# Side-chain swaps in a minibinder against DifC

The target is DifC, a bacterial regulator of fibril biogenesis.

Target sequence: MRHVIFRVEKERYGLPLSAVREVVVPPERFTRVPRAPLAITGVMNLRGRVVTVVELRQLLSLPEGPTPPGRVVLLDRGRRDLGLLVTDVDGIEAVERVSTAPGKMTPAIRGVARLGGLGVTVLDPEGLDAAVVALFTHSK

Starting minibinder, 65 residues: SLKERLIELLERYREFLNPGEVEELFGNIDSFTEEEMRAQIAVLLFLFGSDAFRRYAEEERRRRR

Co-folded model of the target and the binder:
Amino acid sequence: MRHVIFRVEKERYGLPLSAVREVVVPPERFTRVPRAPLAITGVMNLRGRVVTVVELRQLLSLPEGPTPPGRVVLLDRGRRDLGLLVTDVDGIEAVERVSTAPGKMTPAIRGVARLGGLGVTVLDPEGLDAAVVALFTHSK
Amino acid sequence: SLKERLIELLERYREFLNPGEVEELFGNIDSFTEEEMRAQIAVLLFLFGSDAFRRYAEEERRRRR
């Protein structure tokens, strides 16, 4: 199955191509959402639609990296306007075998795969939606 | 008004949200610009309109009876 392959820092991630509407360059400035969870970068206007943008690094609790995010991956989840802020997008590749990720599985992670001998973490679109909900609902 | 709409959304879904964060939003609501209020409303509408939130809310209500 074809997947969009992208990176957070040097780590590779994949989403099914059918889950991705488009990839865009982020605006110079997102509209700030006051007191929002850290992972909520803000909102952007894309052709008249307001898109909620979440930084994938923060959503997955990954370490800060030196390379700033440079692309927004827009999810195609019907009427939902969700974008993932990522380091860069590498392209589209066929991903065949997704196996359980050793050590850490979250609702957002479907599993892991290999592409050209290198690992790719495959994300789950429904699990990403659930992770975003959790930002607002769980006690700290 | 935008402020009234934001208050209405927060009150409607308050039981599902982190209570400390709701209190902080109410405590600071008069300091938000109109643009920030629109952004906040947009994010809350996105959140509350999602299937993921609906499933969470149904499970939470079932757990509470």
């Amino acid at each position: 199955m074809r997947h969009v392959i992208f990176r957070v820092e040097k780590e590779r991630y994949g989403l099914p191509l059918s889950a991705v509407r488009e990839v865009v360059v982020p605006p110079e400035r997102f509209t700030r959402v006051p007191r929002a969870p850290l992972a909520i970068t803000g909102v952007m206007n894309l052709r008249g639609r307001v898109v909620t943008v979440v930084e994938l690094r923060q959503l997955l609790s990954l370490p800060e990296g030196p390379t700033p995010p440079g692309r927004v991956v827009l999810l195609d989840r019907g009427r939902r306007d969700l974008g993932l802020l990522v380091t860069d997008v590498d392209g589209i590749e066929a991903v065949e075998r997704v196996s359980t990720a050793p050590g850490k599985m979250t609702p957002a992670i479907r599993g892991v795969a290999r592409l050209g001998g290198l690992g790719v973490t495959v994300l789950d679109p429904e699990g990403l939606d659930a992770a975003v909900v959790a930002l607002f609902t769980h006690s700290k | 008004s935008l402020k009234e709409r934001l208050i209405e959304l927060l009150e409607r879904y308050r039981e599902f949200l982190n209570p400390g964060e709701v209190e902080e939003l109410f405590g600071n609501i008069d300091s938000f610009t109109e643009e920030e209020m629109r952004a906040q409303i947009a994010v809350l509408l996105f959140l509350f309109g999602s299937d993921a939130f609906r499933r969470y809310a149904e499970e939470e209500r079932r757990r509470r009876r």

The site on DifC spans a loop from Thr31 to Arg35, strand residues including Val43 and Thr52, and a helix bearing Asp129, Val132, Val133, Phe136 and Thr137. All structures and binding outcomes here are predicted, and none is measured. Each design makes one swap in the binder and is compared with the baseline, the best design so far.

## 1. Glu35Asp

Glu35, in the binder's third helix, rests against target Thr31 and hydrogen-bonds to it. Shortening it to aspartate is predicted to weaken binding. Asp35 only grazes the threonine, suggesting that the same charge is not enough without the reach.

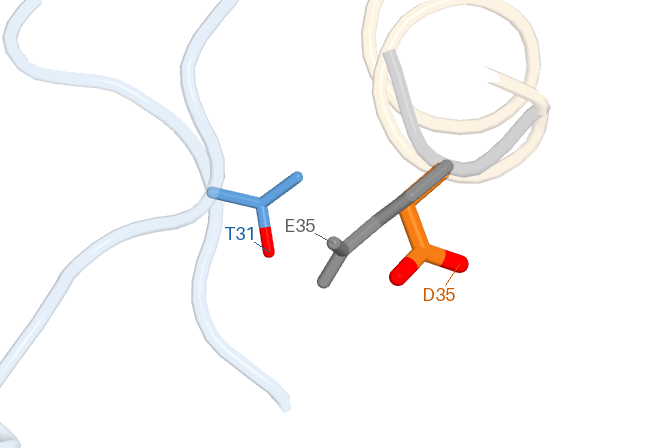
Glu35Asp beside target Thr31, with the old side chain in gray, the new one in orange and the target in blue. Only one of the repeated predictions is pictured each time, with dashes for its possible hydrogen bonds; only those that persist from model to model count as bonds in the text.

## 2. Leu47Phe

Leu47, also in the third helix, lies against target Val133 and Phe136. With phenylalanine here, predicted binding is much weaker. No reliable pose emerges, so the new contacts are unknown, but a rigid ring may be too bulky for the space that leucine fills.

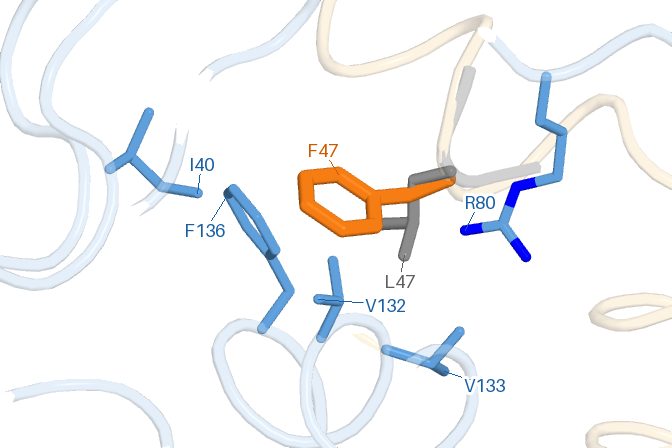
Leu47Phe among target Ile40, Arg80, Val132, Val133 and Phe136.

## 3. Glu35Ser

Serine replaces the binder glutamate that hydrogen-bonds to target Thr31. The design scores below the baseline. Ser35 hardly reaches the threonine, and binder Tyr56 loses its packing against target Val133. Like aspartate, serine can form hydrogen bonds but is probably too short to do so here.

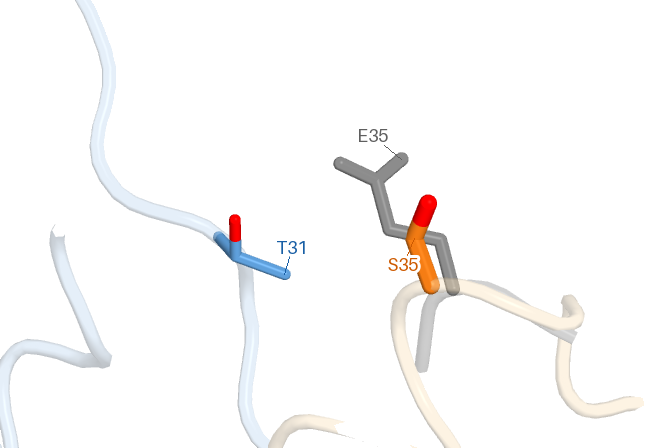
Glu35Ser next to target Thr31.

## 4. Phe53Tyr

This swap adds a hydroxyl to Phe53, which contacts target Val133 from the binder's fourth helix. It is predicted to destabilize the complex severely. The binder can no longer be placed with confidence. One possible cause is the cost of burying a polar group among hydrophobic side chains without a partner.

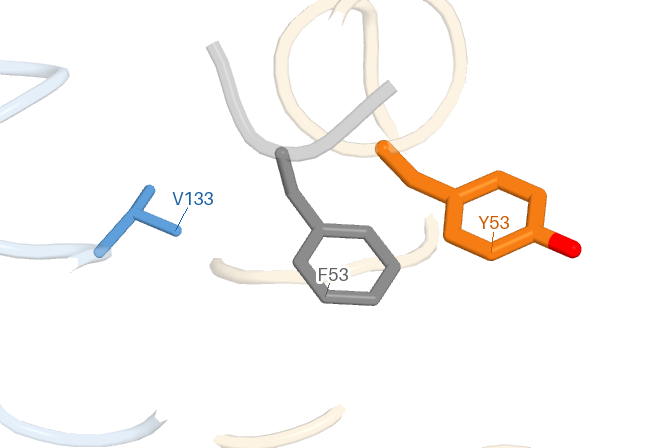
Phe53Tyr with target Val133.

## 5. Phe16Asn

Phe16, in the binder's first helix, only brushes target Thr137. The asparagine variant is expected to be a much weaker binder. Asn16 has marginal contact with target Phe136 and Thr137, so the interface does not explain the loss. The ring may support the binder's own fold, and asparagine is also a poor helix former.

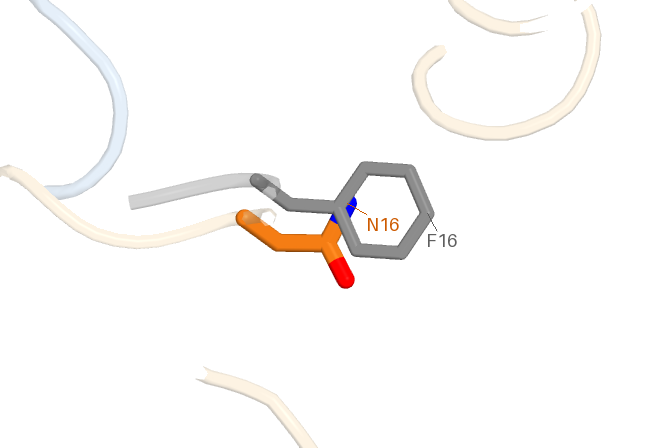
Phe16Asn, with no target residue near enough to be drawn.

## 6. Tyr56Asn

Tyr56, in the binder's fourth helix, lies across target Val133 and Thr137. Swapping it for asparagine is predicted to weaken binding sharply. The resulting pose is uncertain, but a small polar amide is unlikely to cover the target helix as an aromatic ring does.

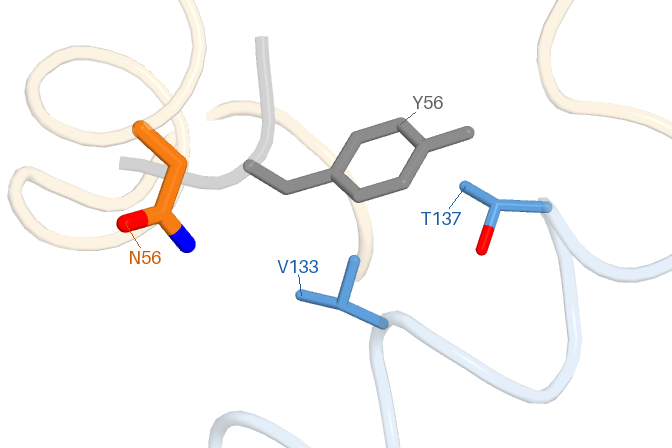
Tyr56Asn laid onto the baseline's pose, with target Val133 and Thr137.

## 7. Gln40Phe

Phenylalanine replaces Gln40, which meets target Val33 from the binder's third helix. Predicted binding is weaker. The ring touches target Val33 and Pro34, binder Glu21 gains a salt bridge to target Arg35, and binder Ala52 reaches target Ala130. However, binder Val43 loses its contact with target Val33, so the added bulk may disturb central packing that matters more than these gains.

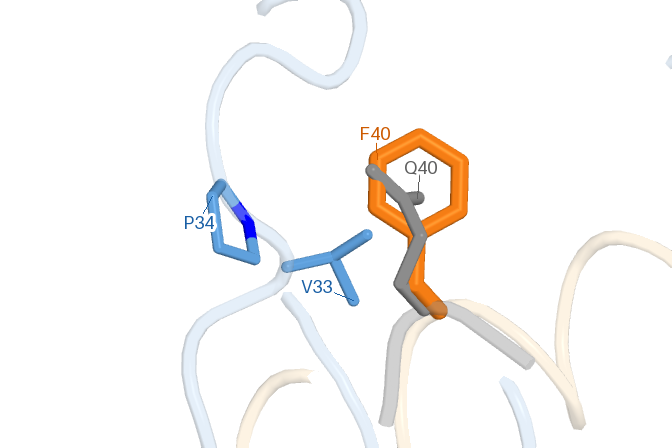
Gln40Phe beside target Val33 and Pro34.

## 8. Tyr56Val

The binder tyrosine that covers target Val133 and Thr137 now becomes valine. This design scores far below the baseline. Val56 makes only glancing contact with either residue, which suggests that hydrophobicity cannot substitute for the ring's size.

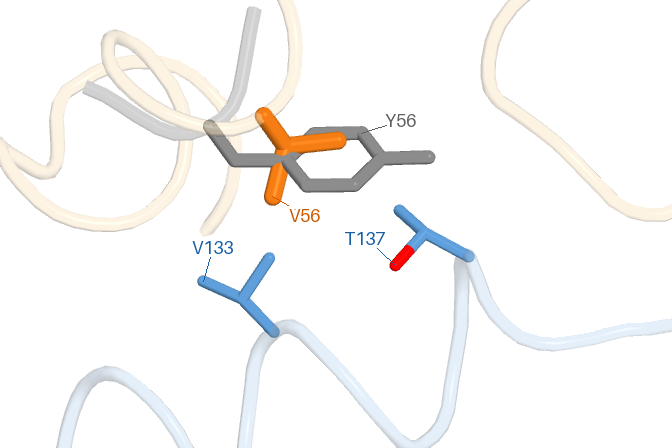
Tyr56Val with target Val133 and Thr137.

## 9. Phe16Gln

Glutamine takes the place of binder Phe16, which skims target Thr137. The swap is predicted to weaken binding, though less than asparagine does. Gln16 also just skims the threonine, while binder Tyr56 loses its packing on target Val133. Both amides may deprive the binder of internal support, with glutamine better tolerated in a helix.

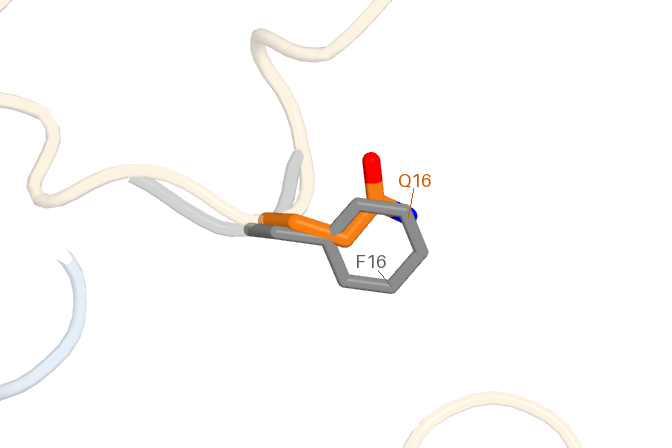
Phe16Gln, with no target residue within drawing distance.

## 10. Ala39Tyr

Ala39, in the binder's third helix, sits against target Thr31 and Val43. Tyrosine here is predicted to destabilize the complex greatly. No dependable binding arrangement is found, plausibly because the two surfaces approach too closely to admit a large ring.

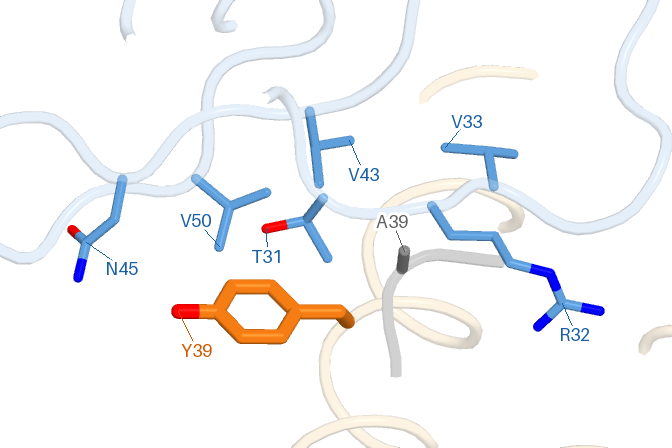
Ala39Tyr among target Thr31, Arg32, Val33, Val43, Asn45 and Val50.

## 11. Ala52Gly

This swap removes the methyl group of Ala52, which touches target Asp129 from the binder's fourth helix. Predicted binding is far weaker, and the starting design remains the baseline. The pose is too uncertain to assign contacts. Glycine may loosen the helix that also presents binder Phe53 and Tyr56.

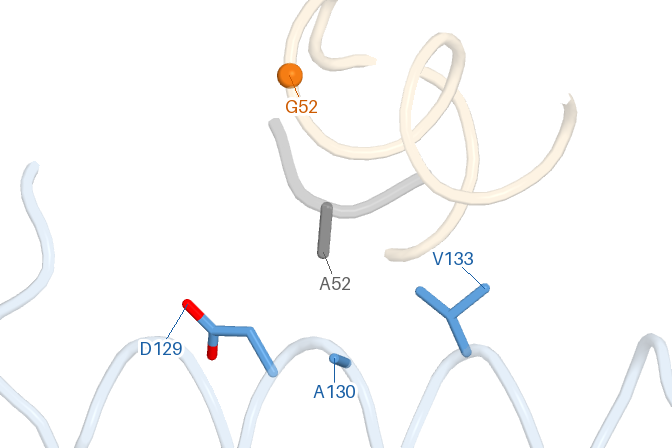
Ala52Gly laid onto the baseline's pose, with target Asp129, Ala130 and Val133.

## 12. Phe46Met

Phe46, in the binder's third helix, contacts target Thr52, Arg80, Asp81 and Leu82. Methionine here is predicted to strengthen binding greatly, and this design becomes the baseline. Met46 keeps target Thr52 and Arg80 as neighbours and exchanges the other contacts for Val132 on the target helix. Its flexible, unbranched side chain probably fits this space better than a flat ring while remaining hydrophobic.

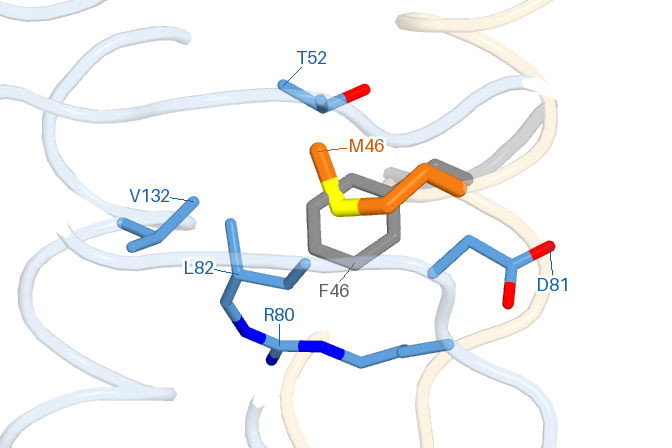
Phe46Met among target Thr52, Arg80, Asp81, Leu82 and Val132.

## 13. Leu25Thr

With Met46 carried forward, threonine replaces Leu25, which leans on target Arg35 from the binder's second helix. Predicted binding is essentially unchanged, and the swap is not kept. Thr25 scarcely meets the arginine, and binder Glu35 loses its hydrogen bond to target Thr31, while binder Gln40 gains contact with target Pro34. These changes may offset one another, or each may matter little.

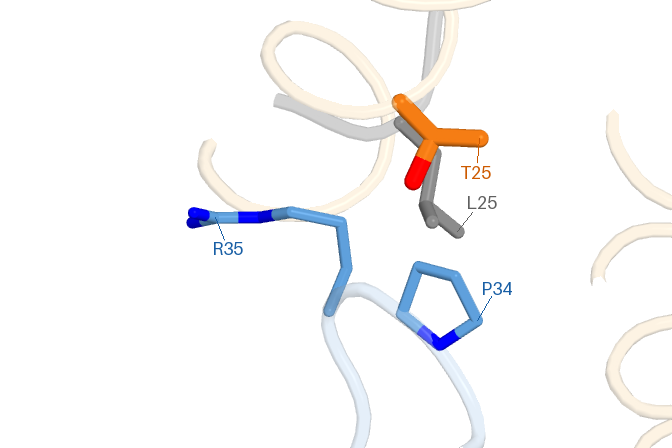
Leu25Thr near target Pro34 and Arg35.

## 14. Tyr56Val

Valine is tried again, now on the Met46 baseline, where binder Tyr56 still spans target Val133 and Thr137. The result is expected to be a much weaker binder, so tyrosine stays. Val56 settles against target Ala130 and Val133, and binder Leu25 and Leu47 reach target Pro34 and Val132, respectively. Yet the packing on target Thr137 is gone, and binder Ala52 leaves target Asp129. On either baseline, valine seems too small to stand in for the ring.

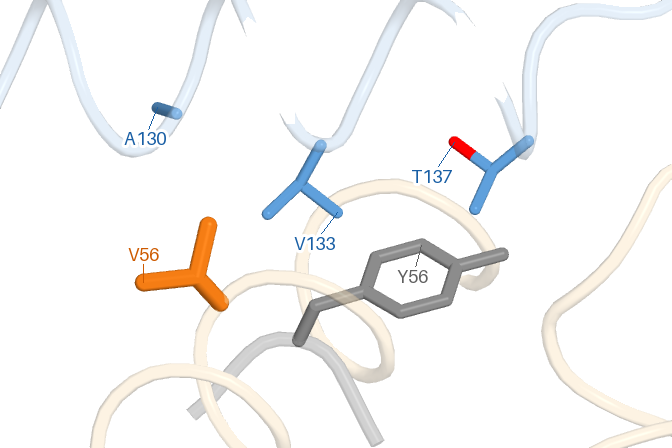
Tyr56Val beside target Ala130, Val133 and Thr137.

## 15. Leu44Tyr

Tyrosine replaces Leu44, a residue of the binder's third helix with no consistent target contact. The design scores above the baseline and takes its place. Tyr44 lies against target Phe136, and binder Phe32 and Gln40 gain contact with target Arg35 and Pro34, respectively. The longer aromatic side chain likely helps bury the target's phenylalanine, and the gains appear to outweigh the lost hydrogen bond between binder Glu35 and target Thr31.

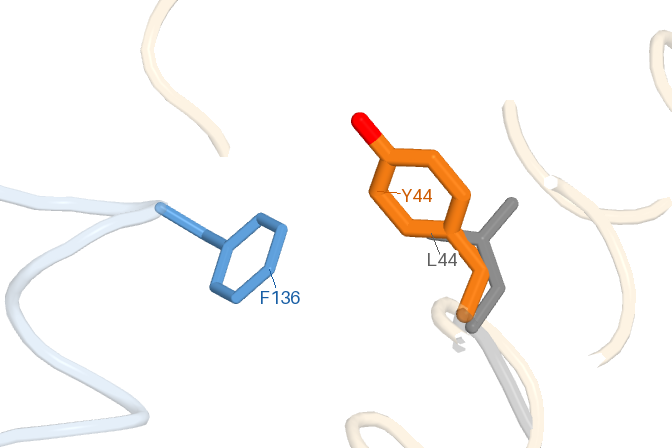
Leu44Tyr with target Phe136.

## 16. Asn28Asp

In the baseline carrying Tyr44 and Met46, Asn28 of the binder's second helix only grazes target Arg35. With aspartate here, the design scores about level with the baseline and is not adopted. Asp28 rests against the arginine and forms a salt bridge with it. The pairing may add little because binder Glu24 already engages that charge, and water competes for such surface interactions.

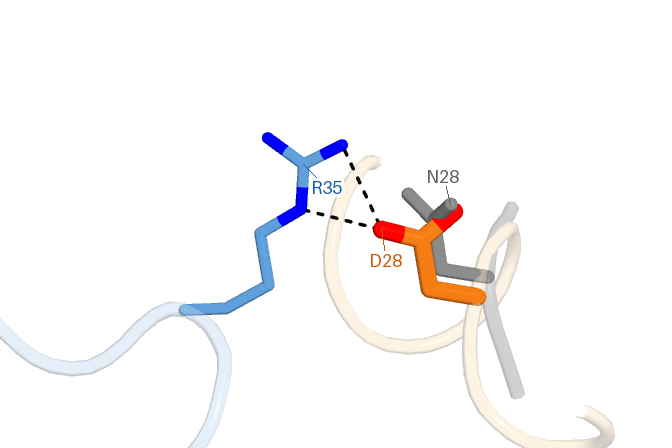
Asn28Asp next to target Arg35.

## The resulting design and the target's preferences

The best design is Leu44Tyr + Phe46Met. Its predicted binding is much stronger than that of the starting design, and its interface is modelled with confidence.

Final sequence: SLKERLIELLERYREFLNPGEVEELFGNIDSFTEEEMRAQIAVYLMLFGSDAFRRYAEEERRRRR

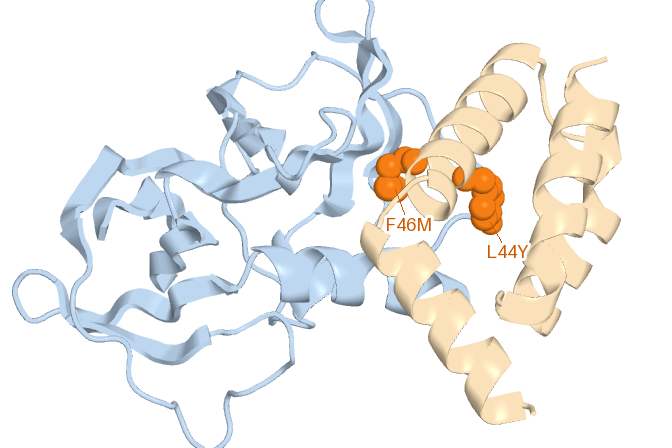
The whole final complex, with DifC in pale blue, the binder in pale orange and the swapped side chains, Tyr44 and Met46, as orange spheres.

The predictions favor a closely fitted hydrophobic face against target Val133 and Phe136, built from binder Val43, Tyr44, Leu47, Phe53 and Tyr56. They prefer a large aromatic side chain at binder positions 44 and 56, and flexible methionine over phenylalanine at 46, which in the final complex contacts target Thr52 and Asp81.

Polar contacts surround this face. Binder Glu24, Glu36 and Arg55 form salt bridges with target Arg35, Arg32 and Glu126, respectively, and binder Asn18 makes a backbone hydrogen bond with target Phe136, although no swap tests these. Binder position 35 does better with long glutamate than with shorter polar residues, whereas threonine at 25 and aspartate at 28 make little difference.

The predictions also favor keeping binder Phe16 and Ala52, possibly for the sake of the fold. The changes to avoid in the binder are bulky rings at positions 39, 40 and 47, a hydroxyl on Phe53, and small side chains at 56.